# Minibinder variants against a bacterial Arc-like DNA binding domain-containing protein

Target sequence: MSQEQSAQQPPRRRKREPKKVLLRLDPAIHEAIAKWAADDLRSVNAQIEYALRRALDDAGRTPKK

Starting binder sequence: ISVRMEFYIDENGDLWFYIRDANGRLLEGPARILPRTHERIKAFVRANGKDADDAENVQRGAAEEMVRAAVFVLGFPRSLMSIETVPANQ

The two are predicted to dock like this:
């Protein structure tokens, strides 16, 4: 007879640790960003920053949802 | 096979990203998101009704804006992208 399921091991208490958020992208997207960066004479990292700013700008211009 | 872009908030509260290939090889980064852009992502998180002091919400907000950039700026189908949360180191 099983009736011992009330006692659970408490998880170890730790301060909340940061988690990573993973974005999976088709390789063509990274290649497109790299080509775009080269065409604009920017690093890929700078181009990603610019792409994020472009997306944020567009969200700010979109009429309310 | 996919490329992996990872977003992470460090112990100082700065937002970073890496890009790795399918084998885990580093392609880009680590790179810090500039403070002005980081603050705009927080504002976006708040506008969506989420707590911007929660690191996961900000990291997901950054990933969501990168998806929007890939779709609306670069013209890729959304189906070529997915977002998930993974445990941090350990």
């Amino acid at each position: 007879m099983s009736q011992e399921q009330s006692a659970q091991q408490p998880p170890r208490r730790r301060k909340r640790e940061p988690k990573k958020v993973l974005l999976r992208l088709d390789p063509a997207i990274h290649e497109a960003i790299a080509k775009w960066a080269a065409d604009d004479l920017r690093s890929v990292n700078a181009q990603i920053e610019y792409a994020l700013r472009r997306a944020l700008d567009d969200a700010g211009r979109t009429p309310k949802k | 096979i996919s490329v992996r872009m990872e977003f992470y908030i460090d112990e100082n509260g700065d937002l970073w990203f890496y890009i790795r290939d399918a084998n885990g090889r580093l392609l880009e980064g680590p790179a810090r998101i500039l403070p002005r852009t980081h603050e705009r992502i927080k504002a976006f998180v708040r506008a969506n009704g989420k707590d911007a002091d929660d690191a996961e919400n900000v990291q997901r907000g950054a990933a969501e804006e990168m998806v929007r950039a890939a779709v609306f700026v670069l013209g890729f189908p959304r189906s070529l992208m997915s977002i998930e949360t993974v445990p941090a180191n350990q």

The target is a bacterial Arc-like DNA binding domain-containing protein, or possibly one domain of it. The site centres on its strand from Lys19 to Leu25 and the two helices that follow. The 90-residue binder flanks that strand with its own first and third strands, pairing through backbone hydrogen bonds, while its helices and loops meet the target's helices.

All structures and outcomes here come from computation, not from experiment.

## 1. Arg40 and Ile41

Methionine in place of Arg40, with threonine in place of Ile41, is computed to be strongly unfavorable. Both positions lie in the binder's first helix. In the starting design, Arg40 forms a salt bridge with target Asp57 and meets target Leu56 through packing and a hydrogen bond to its backbone, although it sits near the positive target Arg53. Binder Ile41 only grazes that leucine.

The variant cannot be placed reliably on the target. Losing the arginine's polar contacts is a plausible cause, but threonine could also destabilize the helix. The starting design remains the current lead.

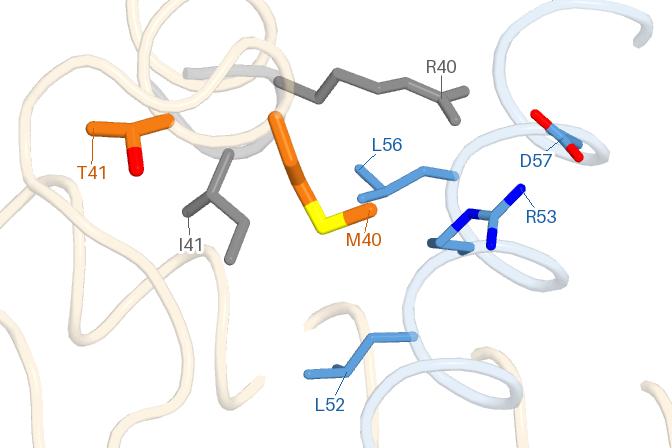
Methionine in place of Arg40 and threonine in place of Ile41, laid onto the earlier pose, with old side chains gray, new ones orange, and target Leu52, Arg53, Leu56 and Asp57 blue. These views use one predicted model apiece and draw its polar contacts as dashes; only those that persist from model to model count as bonds in the text.

## 2. Gln59

With tryptophan in place of Gln59 in the binder's second helix, predicted affinity is lower. The glutamine hydrogen-bonds to the backbone of target Lys19 and rests on target Val21. Tryptophan spreads over target Glu17, Lys20 and Val21 without making that bond.

Binder Ala88 gains some packing, but binder Phe7 loses its backbone hydrogen bond with target Val21. The bulky ring may therefore disturb the strand pairing. Gln59 stays.

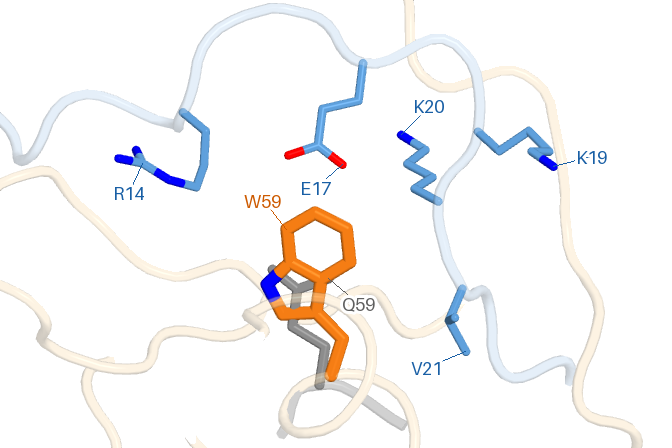
Tryptophan in place of Gln59, with the old binder laid onto the new pose, near target Glu17, Lys19, Lys20 and Val21.

## 3. Ile1 and Phe72

This variant has serine in place of Ile1 and arginine in place of Phe72, and the modelled interaction gets stronger. Phe72, in the binder's second helix, has no consistent target contact, whereas arginine lies against target Asp58 and forms a salt bridge with it. Nearby, binder Arg68 gains packing on target Ala55 and Asp58.

Either residue at the binder's N-terminus only brushes target Pro27. The new charge pair is the likelier explanation, though neither mutation is tested alone. Both are carried forward.

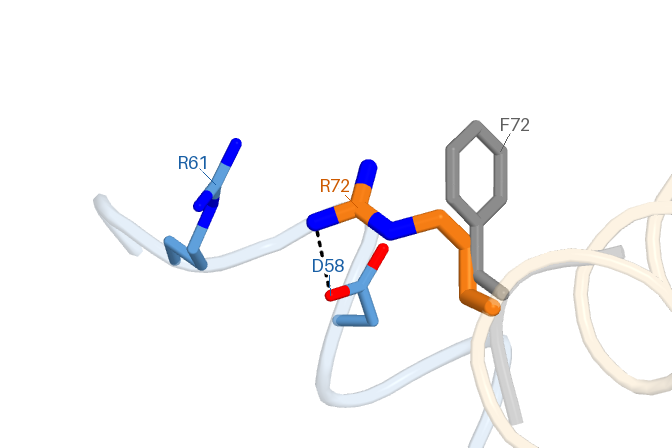
Arginine in place of Phe72, with target Asp58 and Arg61.

## 4. Glu28 and Leu34

Lysine in place of Glu28, together with phenylalanine in place of Leu34, is expected to hurt badly. Both are binder loop positions: Glu28 rests on target Val44, and Leu34 meets target Glu49 with packing and a backbone hydrogen bond.

No dependable model of the complex emerges. The charge reversal, the larger ring or both might disrupt how this loop fits the target's helix. Neither mutation is kept.

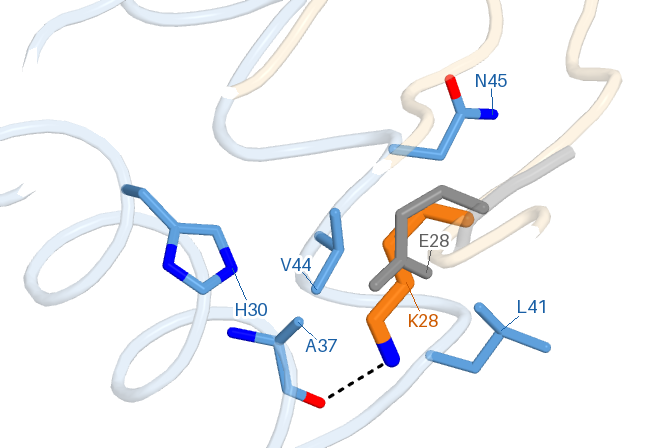
Lysine in place of Glu28, with target His30, Val44 and Asn45 among the residues drawn.

## 5. Phe44

Valine in place of Phe44 leaves predicted affinity about the same. From the binder's first helix, phenylalanine reaches target Ala59, while the shorter valine scarcely reaches target Leu56. Elsewhere, binder Glu28 gains a hydrogen bond to target His30, and binder Arg68 loses its packing on target Asp58. The ring's contact seems minor or readily offset. The current lead keeps Phe44.

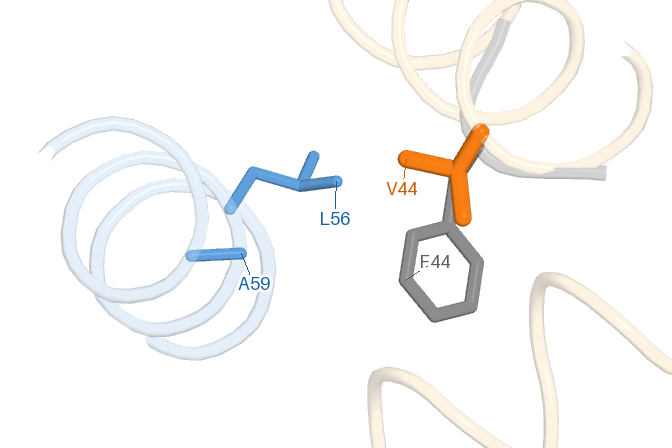
Valine in place of Phe44, with target Leu56 and Ala59.

## 6. Phe7 and Leu74

With arginine in place of Phe7 and lysine in place of Leu74, predicted affinity decreases sharply. Phe7, in the binder's first strand, pairs its backbone with target Val21. Leu74, in the second helix, sits against target Ile33 and Trp36.

The variant's position on the target is too uncertain to give new contacts. Both mutations replace a hydrophobic side chain with a charged one, which is probably costly to bury, but their effects cannot be separated. Both are dropped.

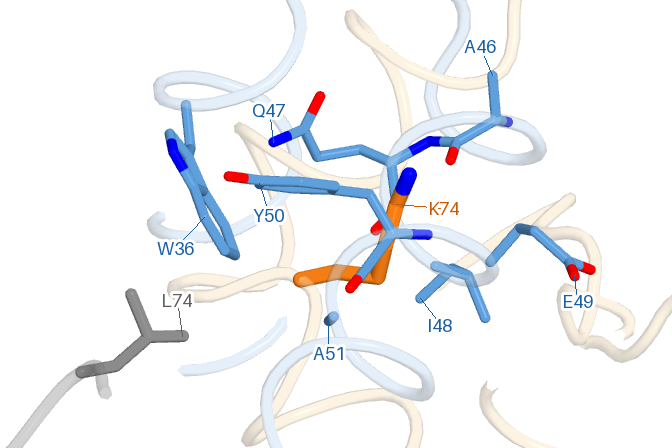
Lysine in place of Leu74, laid onto the earlier pose, with target Trp36 and the stretch from Ala46 to Ala51.

## 7. Ala88

Glutamine in place of Ala88 is computed to be neutral. In the binder's C-terminal loop, alanine lies against target Glu17 and Pro18. Glutamine makes only glancing contact with those residues and target Lys19, so the longer side chain appears to find no useful partner. Ala88 stays.

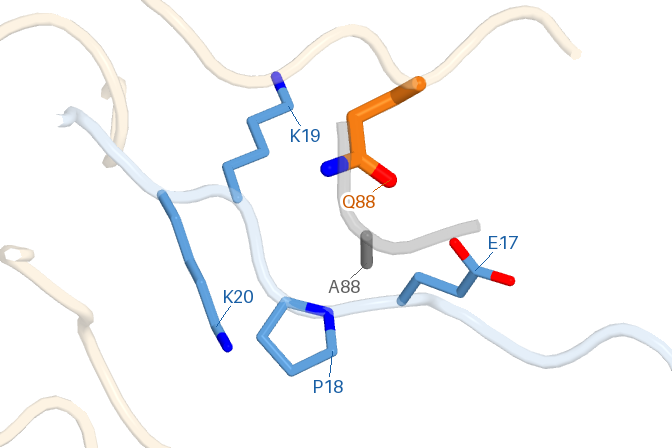
Glutamine in place of Ala88, with the old binder laid onto the new pose, beside target Glu17, Pro18, Lys19 and Lys20.

## 8. Val67

With isoleucine in place of Val67, the modelled interaction is essentially unchanged. Either side chain packs from the binder's second helix onto target Leu23, and binder Glu28 gains a hydrogen bond to target His30 in the variant. The site seems to accept an extra carbon without rewarding it. The mutation is not adopted.

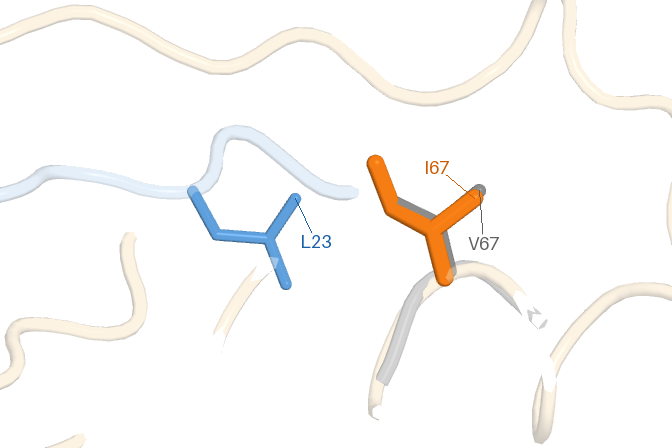
Isoleucine in place of Val67, with target Leu23.

## 9. Ser2

Glutamate in place of Ser2 makes little difference to predicted affinity. The serine, just before the binder's first strand, lightly touches target Arg24, Leu25 and Pro27. Glutamate packs against that arginine and forms a salt bridge with it. So near the chain end, the pairing may only repay the cost of desolvating and ordering the side chains. Ser2 is retained.

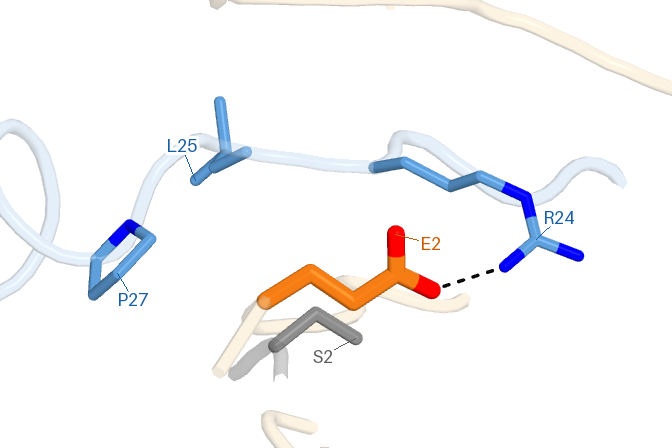
Glutamate in place of Ser2, with target Arg24, Leu25 and Pro27.

## 10. Val73

Isoleucine in place of Val73 is computed to be favorable. Both residues reach from the binder's second helix to target Trp36 and Arg54. The larger one plausibly fills more of the space beside the indole ring and the arginine's aliphatic stem.

Other shifts may contribute: binder Tyr18 gains a hydrogen bond to target Lys20 and binder Met66 meets target Ala51, while binder Leu74 loses contact with target Ile33. This variant becomes the current lead.

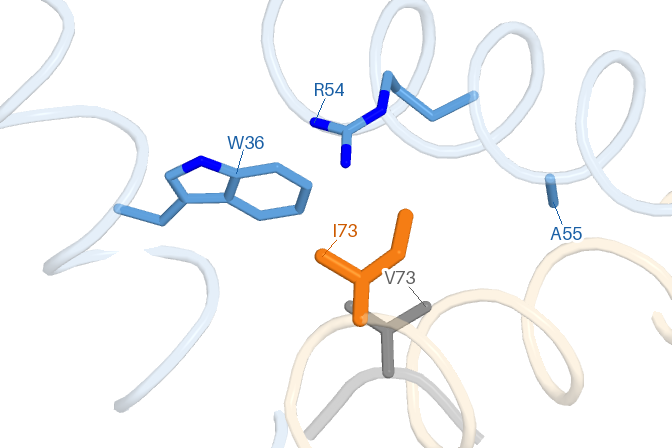
Isoleucine in place of Val73, with target Trp36, Arg54 and Ala55.

## 11. Glu6

With phenylalanine in place of Glu6 in the binder's first strand, predicted affinity increases. Glutamate forms a salt bridge with target Lys20 and touches target Leu22. Phenylalanine keeps only the leucine contact, but the lysine gains packing from binder Tyr18 and a hydrogen bond from the backbone of binder Ala88.

Binder Met5 also loses contact with target Ile48, and binder Glu56 loses a salt bridge with target Lys19. A better hydrophobic match along the paired strands may outweigh these losses. Phe6 joins the current lead.

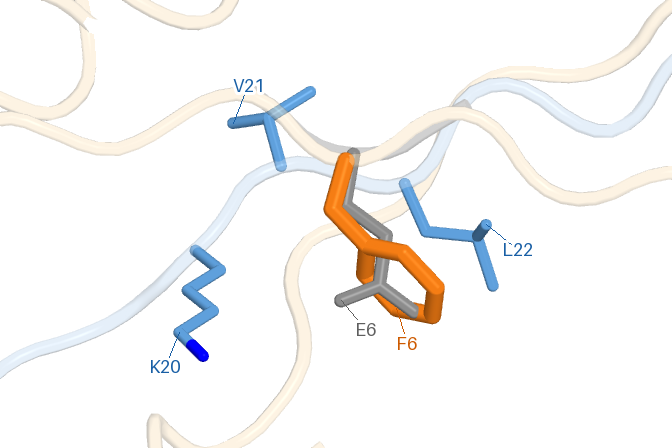
Phenylalanine in place of Glu6, with target Lys20, Val21 and Leu22.

## 12. Ala31 and Glu65

Serine in place of Ala31, combined with aspartate in place of Glu65, is expected neither to help nor to hurt. Binder loop position 31 stays against target Asn45. In the binder's second helix, aspartate preserves the packing on target Ala55 and Leu56 and the hydrogen bond to the latter's backbone, and adds target Leu52.

Contacts elsewhere are both gained and lost, consistent with an even trade. Neither mutation is carried forward.

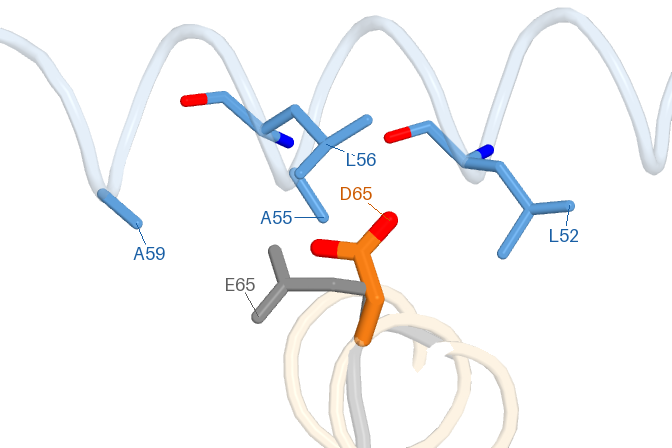
Aspartate in place of Glu65, with target Leu52, Ala55, Leu56 and Ala59.

## 13. Arg32

With histidine in place of Arg32, predicted affinity holds steady. Both side chains at this binder loop position only skim target Glu49, so the arginine's charge apparently adds little. The current lead is unchanged.

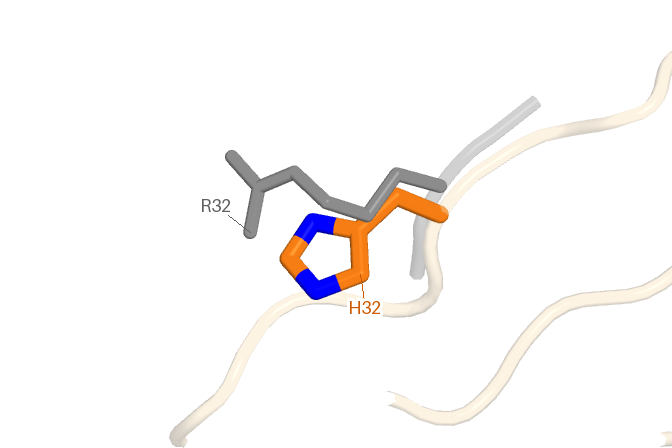
Histidine in place of Arg32, with no target residue near enough to be drawn.

## 14. Ser1 and Ile33

This variant carries lysine in place of Ser1 and asparagine in place of Ile33, and the modelled interaction gets much weaker. Binder Ser1 hardly touches target Pro27, whereas binder Ile33 packs from a loop onto target Leu52.

There is no trustworthy bound arrangement to inspect. Replacing a hydrophobic contact with a polar amide is the more plausible cause, although the lysine cannot be excluded. Both mutations are set aside.

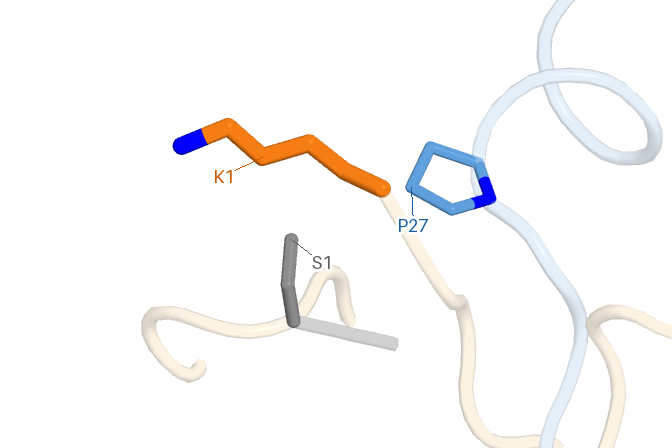
Lysine in place of Ser1, laid onto the earlier pose, with target Pro27.

## 15. Ser1 and Ala88

Threonine in place of Ser1 and glycine in place of Ala88 are together computed to be neutral. The binder's first residue still only grazes target Pro27. Position 88 keeps its hydrogen bond to target Lys20, which uses the binder's backbone and so is available to glycine. Binder Arg68 loses a hydrogen bond to target Thr62 at no evident cost. The current lead stands.

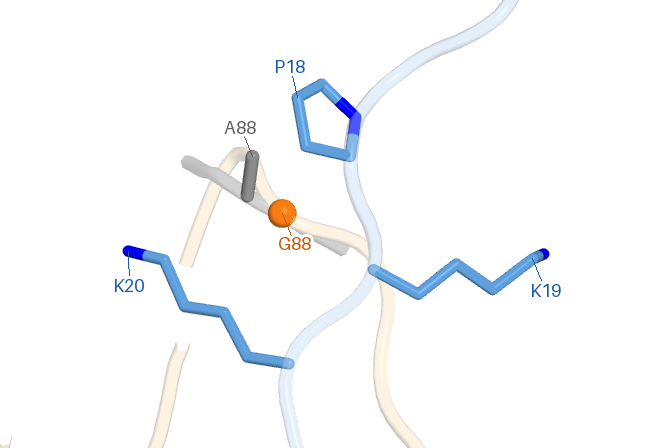
Glycine in place of Ala88, with target Pro18, Lys19 and Lys20.

## 16. Ser1

Asparagine in place of Ser1 leaves the modelled interaction about as strong as before. Contact with target Pro27 remains marginal, while binder Thr37 gains packing on target Leu52. The terminus seems indifferent among these uncharged polar residues, and Ser1 stays.

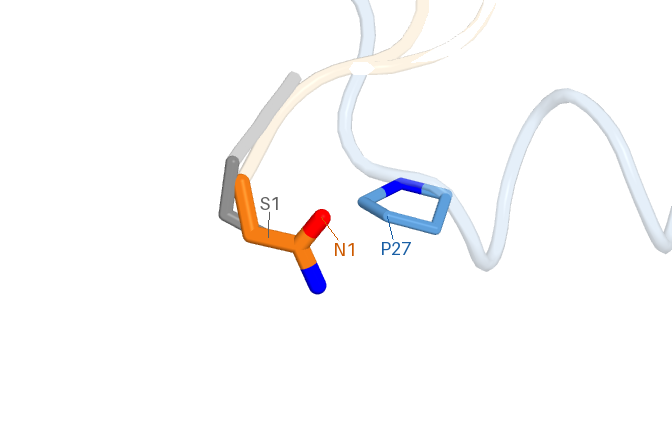
Asparagine in place of Ser1, with target Pro27.

## The final design and what the predictions favor

Variant 11 is the best overall, with this sequence: SSVRMFFYIDENGDLWFYIRDANGRLLEGPARILPRTHERIKAFVRANGKDADDAENVQRGAAEEMVRAAVRILGFPRSLMSIETVPANQ

It carries serine in place of Ile1, phenylalanine in place of Glu6, arginine in place of Phe72 and isoleucine in place of Val73. Its predicted affinity is far higher than the starting design's, and its interface is modelled with confidence.

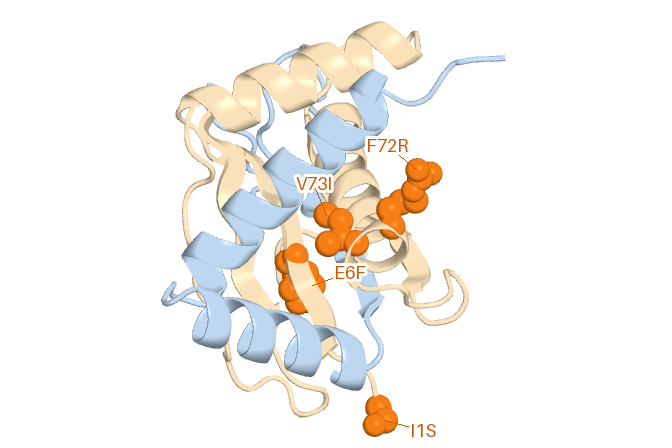
The whole final complex, with the target pale blue, the binder pale orange and side chains that differ from the start as orange spheres.

The predictions favor a binder that pairs with both edges of the target's strand, here through the backbones of binder Val3, Met5 and Phe7 on one side and Ser82, Glu84 and Val86 on the other. Over target Leu22, they prefer phenylalanine to glutamate at binder position 6.

On the target's helices, they favor hydrophobic packing: binder Ile73 and Leu74 on target Trp36, and probably binder Ile33 on target Leu52. Arginines at binder positions 40 and 72 complement target Asp57 and Asp58. Of these helix contacts, only position 73 is tested alone.

The predictions disfavor tryptophan at binder position 59, where glutamine hydrogen-bonds to the target's backbone. Paired mutations also argue against positive charges at binder positions 7 and 74, a polar residue at 33, and disturbing Arg40 with Ile41 or Glu28 with Leu34. Peripheral binder positions 2, 32 and 88 tolerate the mutations tried but offer no predicted gain, even when a new salt bridge forms.